Mutations in an antibody Fv against a Sporosarcina helix-turn-helix domain containing protein

Target sequence: MIHAKEQKRVLLDDVDIDWVFTVQETDVFRAMWVANMSLDSIAEELGRKPLEIGLLIIEQAVLGEIKERQQGLFGQ

Starting Fv, numbered sequentially along each chain: VH: QVQLVQSGAEVKKPGASVKVSCKVSGYTLIDLALHWVRQAPGKGLEWMGGFLAKYNVRIYAQKFQGRVTMTEDTSTDTAYMELSSLRSEDTAVYYCATMPSFYNEDLDDYPWGRGTLVTVSS VL: QSALTQPPSASGSPGQSVTISCTGTSSDIGRSDYVSWYQQHPGKAPKLMIYEVSKRPSGVPDRFSGSKSGNTASLTVSGLQAEDEADYYCSSSLGTPYYYVFGTGTKVTVL

Folding the sequences together gives this model.
Amino acid sequence: MIHAKEQKRVLLDDVDIDWVFTVQETDVFRAMWVANMSLDSIAEELGRKPLEIGLLIIEQAVLGEIKERQQGLFGQ
Amino acid sequence: QVQLVQSGAEVKKPGASVKVSCKVSGYTLIDLALHWVRQAPGKGLEWMGGFLAKYNVRIYAQKFQGRVTMTEDTSTDTAYMELSSLRSEDTAVYYCATMPSFYNEDLDDYPWGRGTLVTVSS
Amino acid sequence: QSALTQPPSASGSPGQSVTISCTGTSSDIGRSDYVSWYQQHPGKAPKLMIYEVSKRPSGVPDRFSGSKSGNTASLTVSGLQAEDEADYYCSSSLGTPYYYVFGTGTKVTVL
Repeated sequence: MIHAKEQKRVLLDDVDIDWVFTVQETDVFRAMWVANMSLDSIAEELGRKPLEIGLLIIEQAVLGEIKERQQGLFGQ
Repeated sequence: QVQLVQSGAEVKKPGASVKVSCKVSGYTLIDLALHWVRQAPGKGLEWMGGFLAKYNVRIYAQKFQGRVTMTEDTSTDTAYMELSSLRSEDTAVYYCATMPSFYNEDLDDYPWGRGTLVTVSS
Repeated sequence: QSALTQPPSASGSPGQSVTISCTGTSSDIGRSDYVSWYQQHPGKAPKLMIYEVSKRPSGVPDRFSGSKSGNTASLTVSGLQAEDEADYYCSSSLGTPYYYVFGTGTKVTVL
């Protein structure tokens, strides 16, 4: 018997996410990050959902391919 | 074959601005990564910045941040570099250039413009 | 952003070899595949001689070769000819594909 407080959930389950990025798209993303573009601007220019860019930011930061910036997600 | 044709020489006074043009032929500017590089007389090459027109990306060298603006007109395939608050040490030849990178891997020779001499004197 | 360090000059007699160093850091030369070498004759725009560390564009003779080890790139010009007398600049990206930095330049003299 499982207690209700210990019930588990999977993050982003049933959310429509395109998990696949090309190498060139990722390289362009890093240029946009260095250029201090906002998450929403990056998403618009790449034709991606803002959530997909948010996931890319997390993954690239974990891999050490981008560094934290003062404006964070909002850029300039 | 890609060609970069730059505007002519300019003479400016300290405190003025200069805007150098670079017309691209043989390739569409929207699909090109373009760079600006300057060279003071008798000195080395200095990267000023670059842009990817397709993605509206502009990156400026820290030394020029706040004084340089890179723009483009994709309807005429012409790029522009504007440098403000000119000083005598800004006297240089200014080049527009293509440079090897992950972007535009289909270029063979990565041409440079012939350069635009900007002279800043009082 | 610091320039890449090159020796100010190098020389050799016709037919000999000259090697030019280009020293940077782990942030540029050390991690970049986009290391290039340019030749510049007086009054001319720079011409690409080597890209991606060791590749030659069409029309560049195979006596020009490039390599790198750690944070130092090298250009070797073998079989020196009078026309090789020029200024040579290295360049590297700093992070993909955002920043470029040039070396300080090396004047090659053919004796």

All structures and outcomes here were predicted by computation and have not been verified by measurement.

Mutant 1. With heavy Y to D at position 55, light T to E at 96 and light Y to L at 98, predicted affinity for the target fell. In the starting design, heavy Y55 in CDR-H2 lay against target V28, M32 and L46, while light Y98 in CDR-L3 met target A31. No reliable pose emerged, but aspartate plausibly suited that hydrophobic patch poorly.

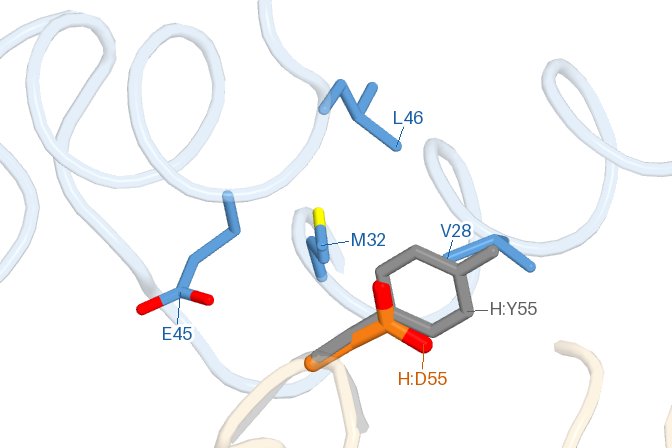
Heavy Y to D at 55, overlaid on the earlier pose near target V28, M32 and L46, with the old side chain gray, the new orange and the target blue. The close-ups each come from a single predicted structure, whose polar contacts are dashed; the text follows the consensus of the predictions, so the two can differ.

Mutant 2. Mutating heavy Y to F at position 55, heavy R to G at 58 and light Y to D at 98 compromised predicted affinity. The pose was uncertain. Phenylalanine kept the ring at heavy 55, so the cost may have come from placing a charge near target A31 or loosening CDR-H2 with glycine.

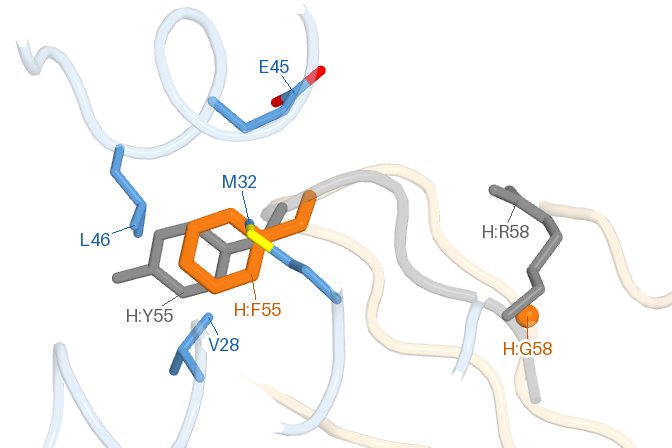
Heavy Y to F at 55 and R to G at 58, overlaid on the earlier pose near target V28, M32 and L46.

Mutant 3. Once heavy I to L at position 59, heavy F to K at 102 and light P to Y at 97 were made, the modelled interaction was undermined. Heavy I59 had covered target A31, V34 and A35, and heavy F102 in CDR-H3 had rested on target Q24, D27 and V28. Losing that flat ring may have mattered, though the mutant could not be placed reliably.

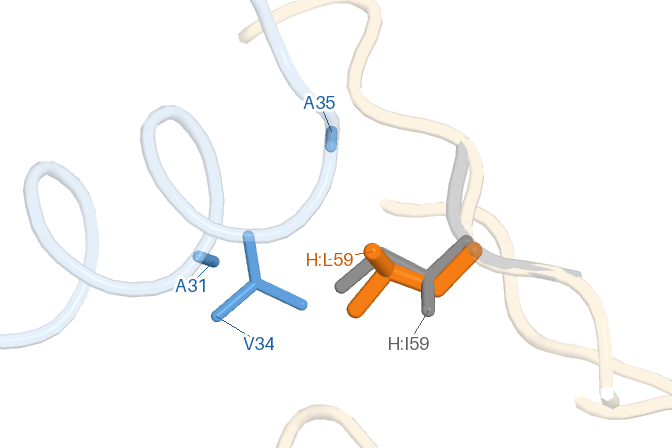
Heavy I to L at 59, overlaid on the earlier pose near target A31, V34 and A35.

Mutant 4. The form with heavy N to Y at position 56, heavy I to L at 59 and light Y to W at 98 was predicted to grip the target less tightly. Heavy N56 had only grazed target M37 and E45. Larger rings may have crowded the interface, but no dependable pose showed this.

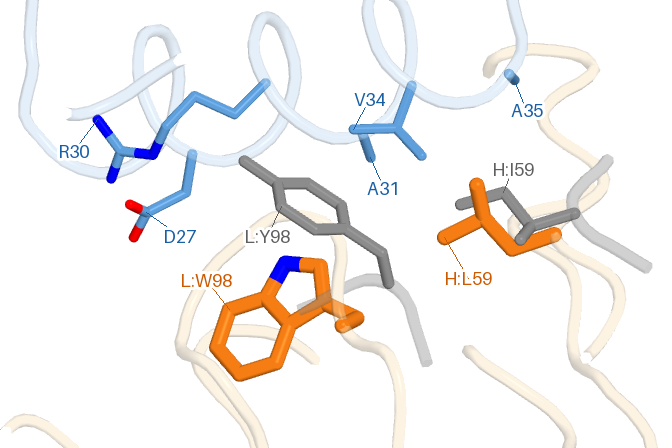
Heavy I to L at 59 and light Y to W at 98, with target R30, A31, V34 and A35.

Mutant 5. When the heavy chain underwent Y to E at position 55, N to T at 56 and V to A at 57, the complex was expected to form less readily. Heavy V57 had sat against target A31 and M32. The new contacts were unresolved, but shrinking it while charging position 55 probably removed hydrophobic cover from target M32.

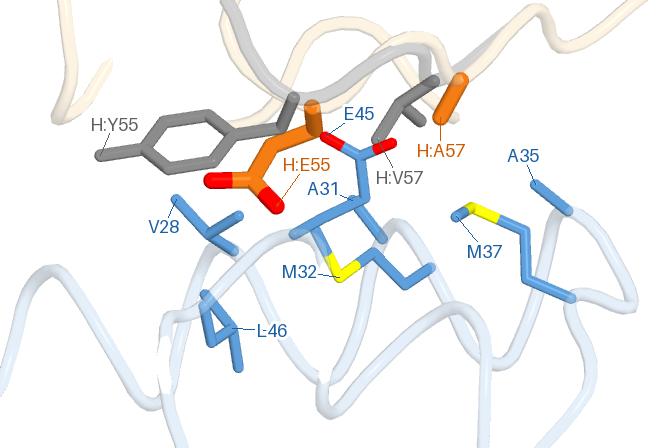
Heavy Y to E at 55 and V to A at 57, overlaid on the earlier pose near target V28, A31, M32 and L46.

Mutant 6. Incorporating heavy Y to R at position 55, V to F at 57 and F to Y at 102 reduced predicted affinity. No clear pose separated the mutations. Arginine, like the acids before it, may have been too polar for the patch around target M32, and phenylalanine too large at heavy 57.

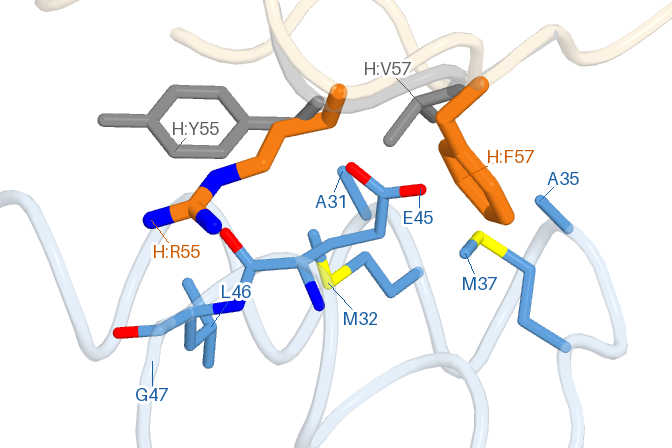
Heavy Y to R at 55 and V to F at 57, overlaid on the earlier pose near target A31, M32 and L46.

Mutant 7. With heavy I to V at position 59, F to Y at 102 and Y to T at 103, predicted affinity rose. Heavy V59 kept only target A31, heavy Y102 traded target V28 for V23, and heavy T103 merely brushed target Q24, where tyrosine had packed. Elsewhere, heavy V57 reached target M37, the light G95 backbone hydrogen-bonded to target R30, and light T96 bonded to the target D27 backbone. The smaller side chains may have let the Fv settle differently, though no single mutation could be credited. This became the parent sequence.

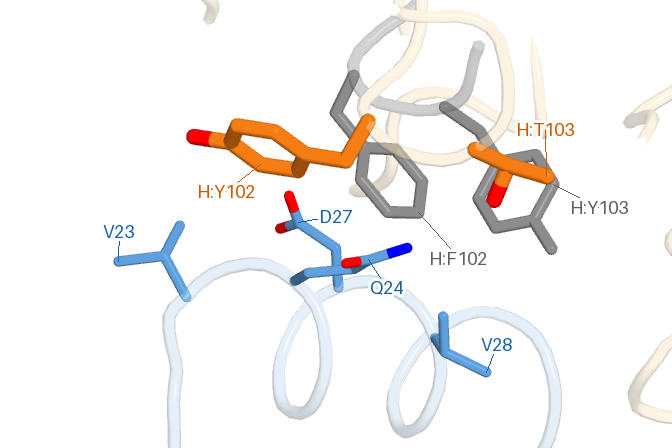
Heavy F to Y at 102 and Y to T at 103, with target V23, Q24, D27 and V28.

Mutant 8. Mutating heavy V to I at position 59, light T to S at 96 and light Y to F at 98 compromised predicted affinity. In the parent sequence, light T96 also leaned on target R30 and A31, and light Y98 spanned target D27, V28 and A31. Each mutation moved only a methyl or hydroxyl in or out, suggesting a sensitive fit, but the pose was unresolved.

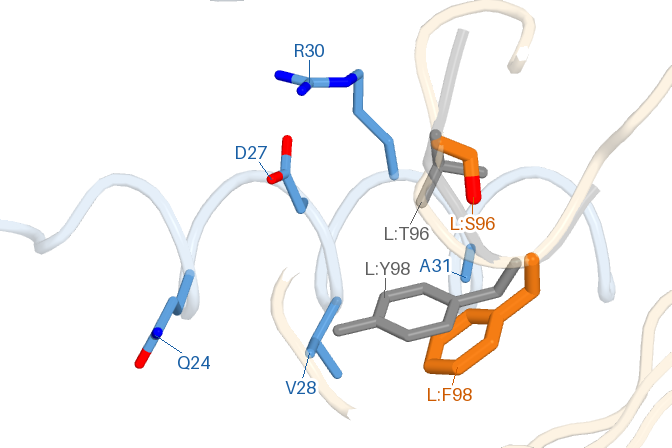
Light Y to F at 98 and T to S at 96, with target D27, V28, R30 and A31.

Mutant 9. Once heavy V to I at position 57 was made, the modelled interaction was severely undermined. Valine had nestled against target M32 and M37. Isoleucine is similarly hydrophobic and branched, so its extra carbon probably lacked room, although no trustworthy pose confirmed a clash.

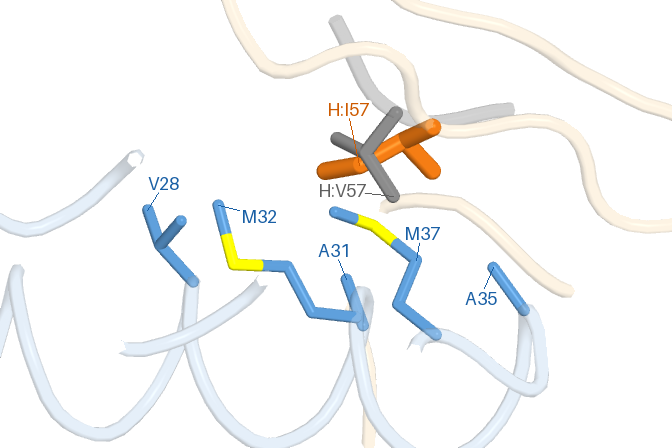
Heavy V to I at 57, with target A31, M32 and M37.

Mutant 10. The form with heavy Y to W at position 102, light T to E at 96 and light Y to N at 99 was predicted to grip far less tightly. Its pose was uncertain. Glutamate would have replaced a hydrogen-bond donor with a negative charge near target D27, and asparagine removed the light Y99 ring from target V34; either could have contributed, as could the bulkier tryptophan.

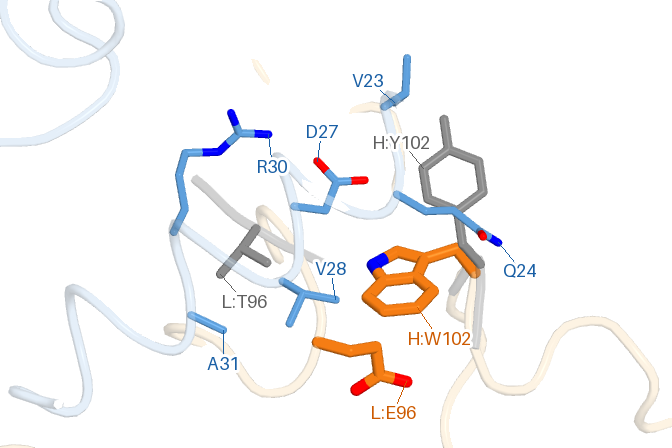
Heavy Y to W at 102 and light T to E at 96, with target V23, Q24, D27 and R30.

Mutant 11. When the light chain underwent Y to V at position 98, the complex was expected to form less readily. No firm pose was obtained. With this loop otherwise unchanged, valine was presumably too short to replace the ring across target D27, V28 and A31.

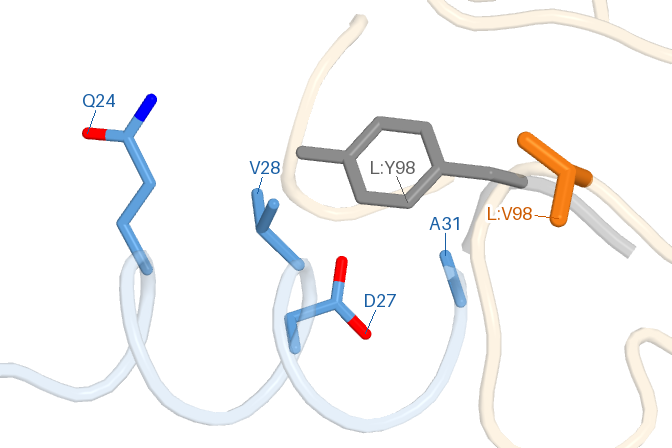
Light Y to V at 98, with target D27, V28 and A31.

Mutant 12. Incorporating light G to Y at position 95 boosted predicted affinity. The backbone hydrogen bond to target R30 survived, and the new ring settled on target V34, likely burying hydrophobic surface that glycine could not reach. This became the parent sequence.

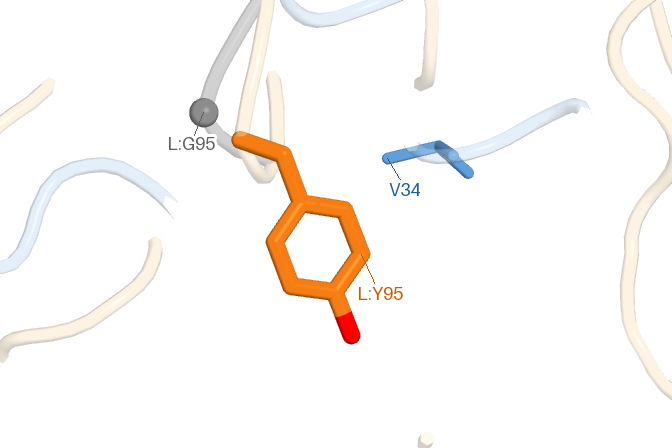
Light G to Y at 95, with target V34.

Mutant 13. With heavy V to I at position 57, now on the new parent sequence, predicted affinity fell sharply. Valine's contacts with target M32 and M37 again gave way to an uncertain pose, supporting a size limit here.

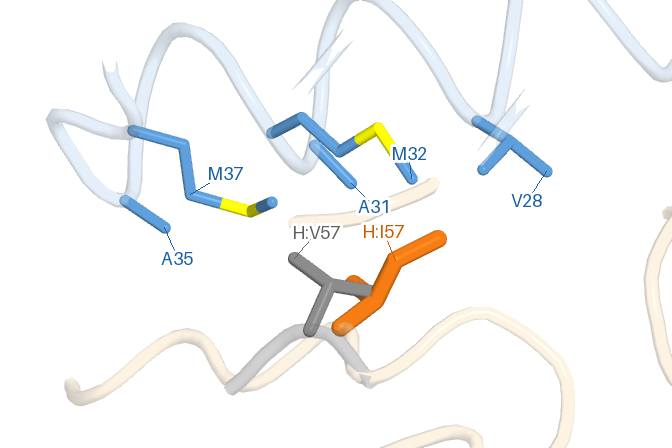
Heavy V to I at 57, overlaid on the earlier pose near target A31, M32 and M37.

Mutant 14. Mutating light Y to G at position 95, P to L at 97 and Y to V at 98 boosted predicted affinity. Light G95 lost the contacts with target R30 and V34, but light V98 now lay against both, as well as target A31. Light 97 shifted from target D27 to A31, and light T96 bonded to D27 through both backbone and side chain. Heavy V57 gained target A31, while heavy V59 lost it and heavy L52 left target V28. This sequence differed from mutant 11 only by light L97, so replacing the rigid proline probably let CDR-L3 rearrange to suit valine. It became the parent sequence.

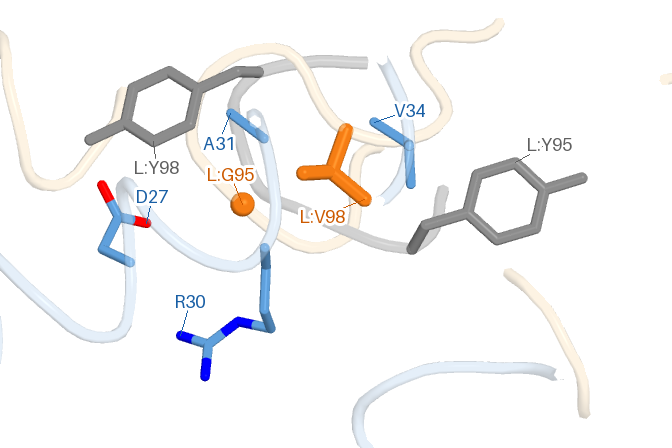
Light Y to V at 98 and Y to G at 95, with the old binder overlaid on the new pose near target D27, R30, A31 and V34.

Mutant 15. Once heavy V to I at position 57, light R to Y at 31 and light T to S at 96 were made, the modelled interaction was greatly undermined. Heavy I57 lost target M37, and heavy Y55 lost target L46. Light R31 in CDR-L1 had formed a salt bridge with target E65 and a hydrogen bond to the target G64 backbone; tyrosine only rested against G64. Light S96 kept its bonds, and new ones to target Q24, R30 and K67 evidently did not compensate.

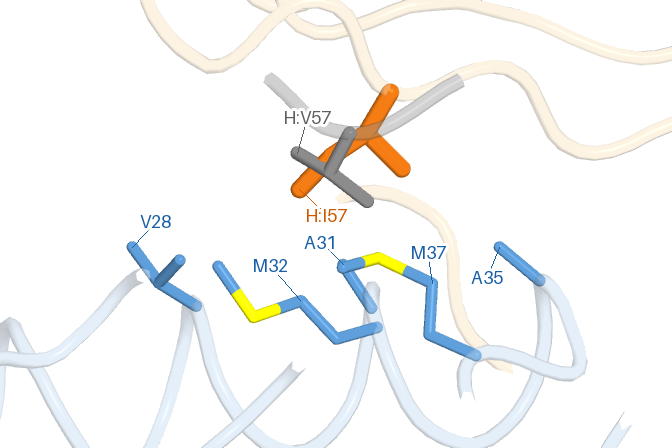
Heavy V to I at 57, with target V28, A31, M32 and M37.

Mutant 16. The form with light T to S at position 96 alone was predicted to grip less tightly. Hydrogen bonding to target D27 persisted, but heavy Y102 slipped off D27 and light V98 off target V34, while heavy L52 and V59 regained target V28 and A31. Threonine's methyl may therefore have helped hold the loop in position.

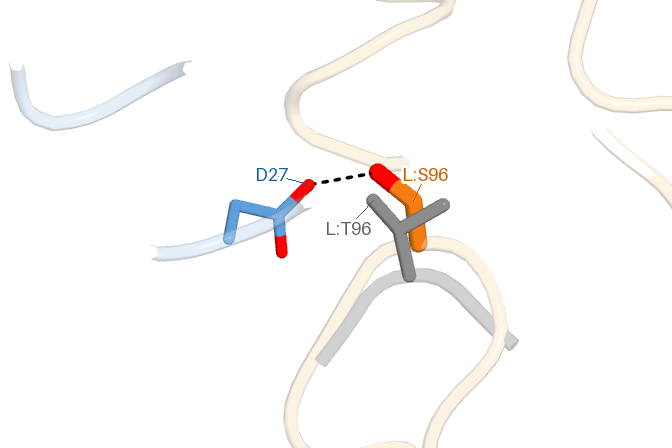
Light T to S at 96, with target D27.

Mutant 17. When the heavy chain underwent R to T at position 58, the complex was expected to form less readily. Both residues only skimmed target A35, so direct contacts did not explain the result, though light L97 lost target A31.

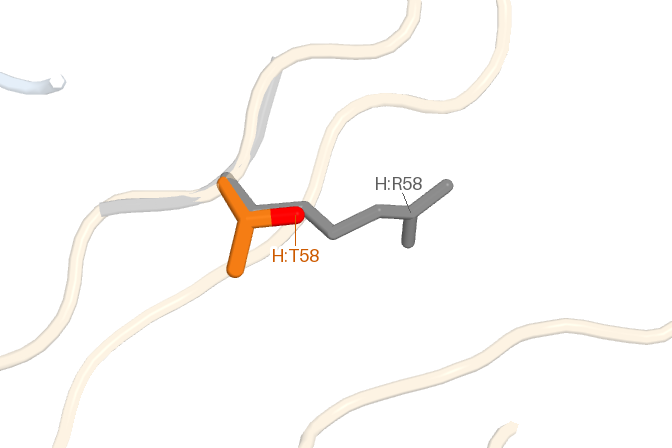
Heavy R to T at 58, with no target residue near enough to be drawn.

Mutant 14 was the best design, predicted to bind far better than the start, with moderate confidence in its interface. It carried heavy V59, Y102 and T103 and light L97 and V98.

Final sequence: VH: QVQLVQSGAEVKKPGASVKVSCKVSGYTLIDLALHWVRQAPGKGLEWMGGFLAKYNVRVYAQKFQGRVTMTEDTSTDTAYMELSSLRSEDTAVYYCATMPSYTNEDLDDYPWGRGTLVTVSS VL: QSALTQPPSASGSPGQSVTISCTGTSSDIGRSDYVSWYQQHPGKAPKLMIYEVSKRPSGVPDRFSGSKSGNTASLTVSGLQAEDEADYYCSSSLGTLVYYVFGTGTKVTVL

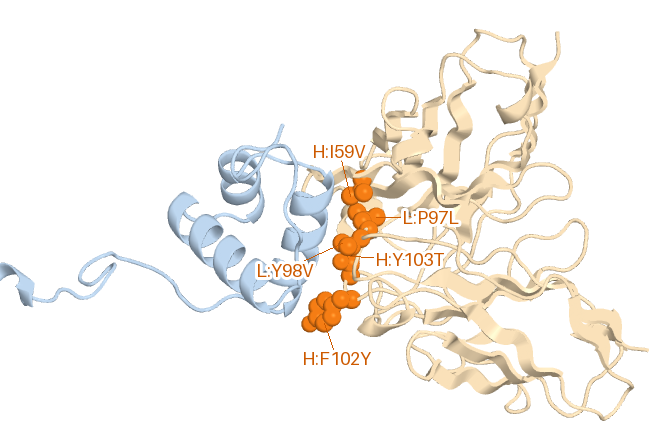
The final complex, with the target pale blue, the binder pale orange and side chains that differ from the start as orange spheres.

The predictions favored closely fitted hydrophobic side chains along the target helix from V28 to A35. These were an aromatic heavy Y55 over target V28, M32 and L46, a compact heavy V57 against target A31, M32 and M37, and heavy V59 on target V34 and A35. Light L97, V98 and Y99 completed the cover of target A31 and V34, while the heavy Y102 ring lay on target V23, Q24 and D27. The target's acidic residues were best met by threonine hydroxyls at light 96 and heavy 103 for D27, and by a positive light R31 for E65.

The clearest things to avoid were isoleucine at heavy 57, serine at light 96, threonine at heavy 58, and valine at light 98 while proline remained at 97. Charges at heavy 55 and glutamate at light 96 also appeared disfavored, although they were tried only alongside other mutations.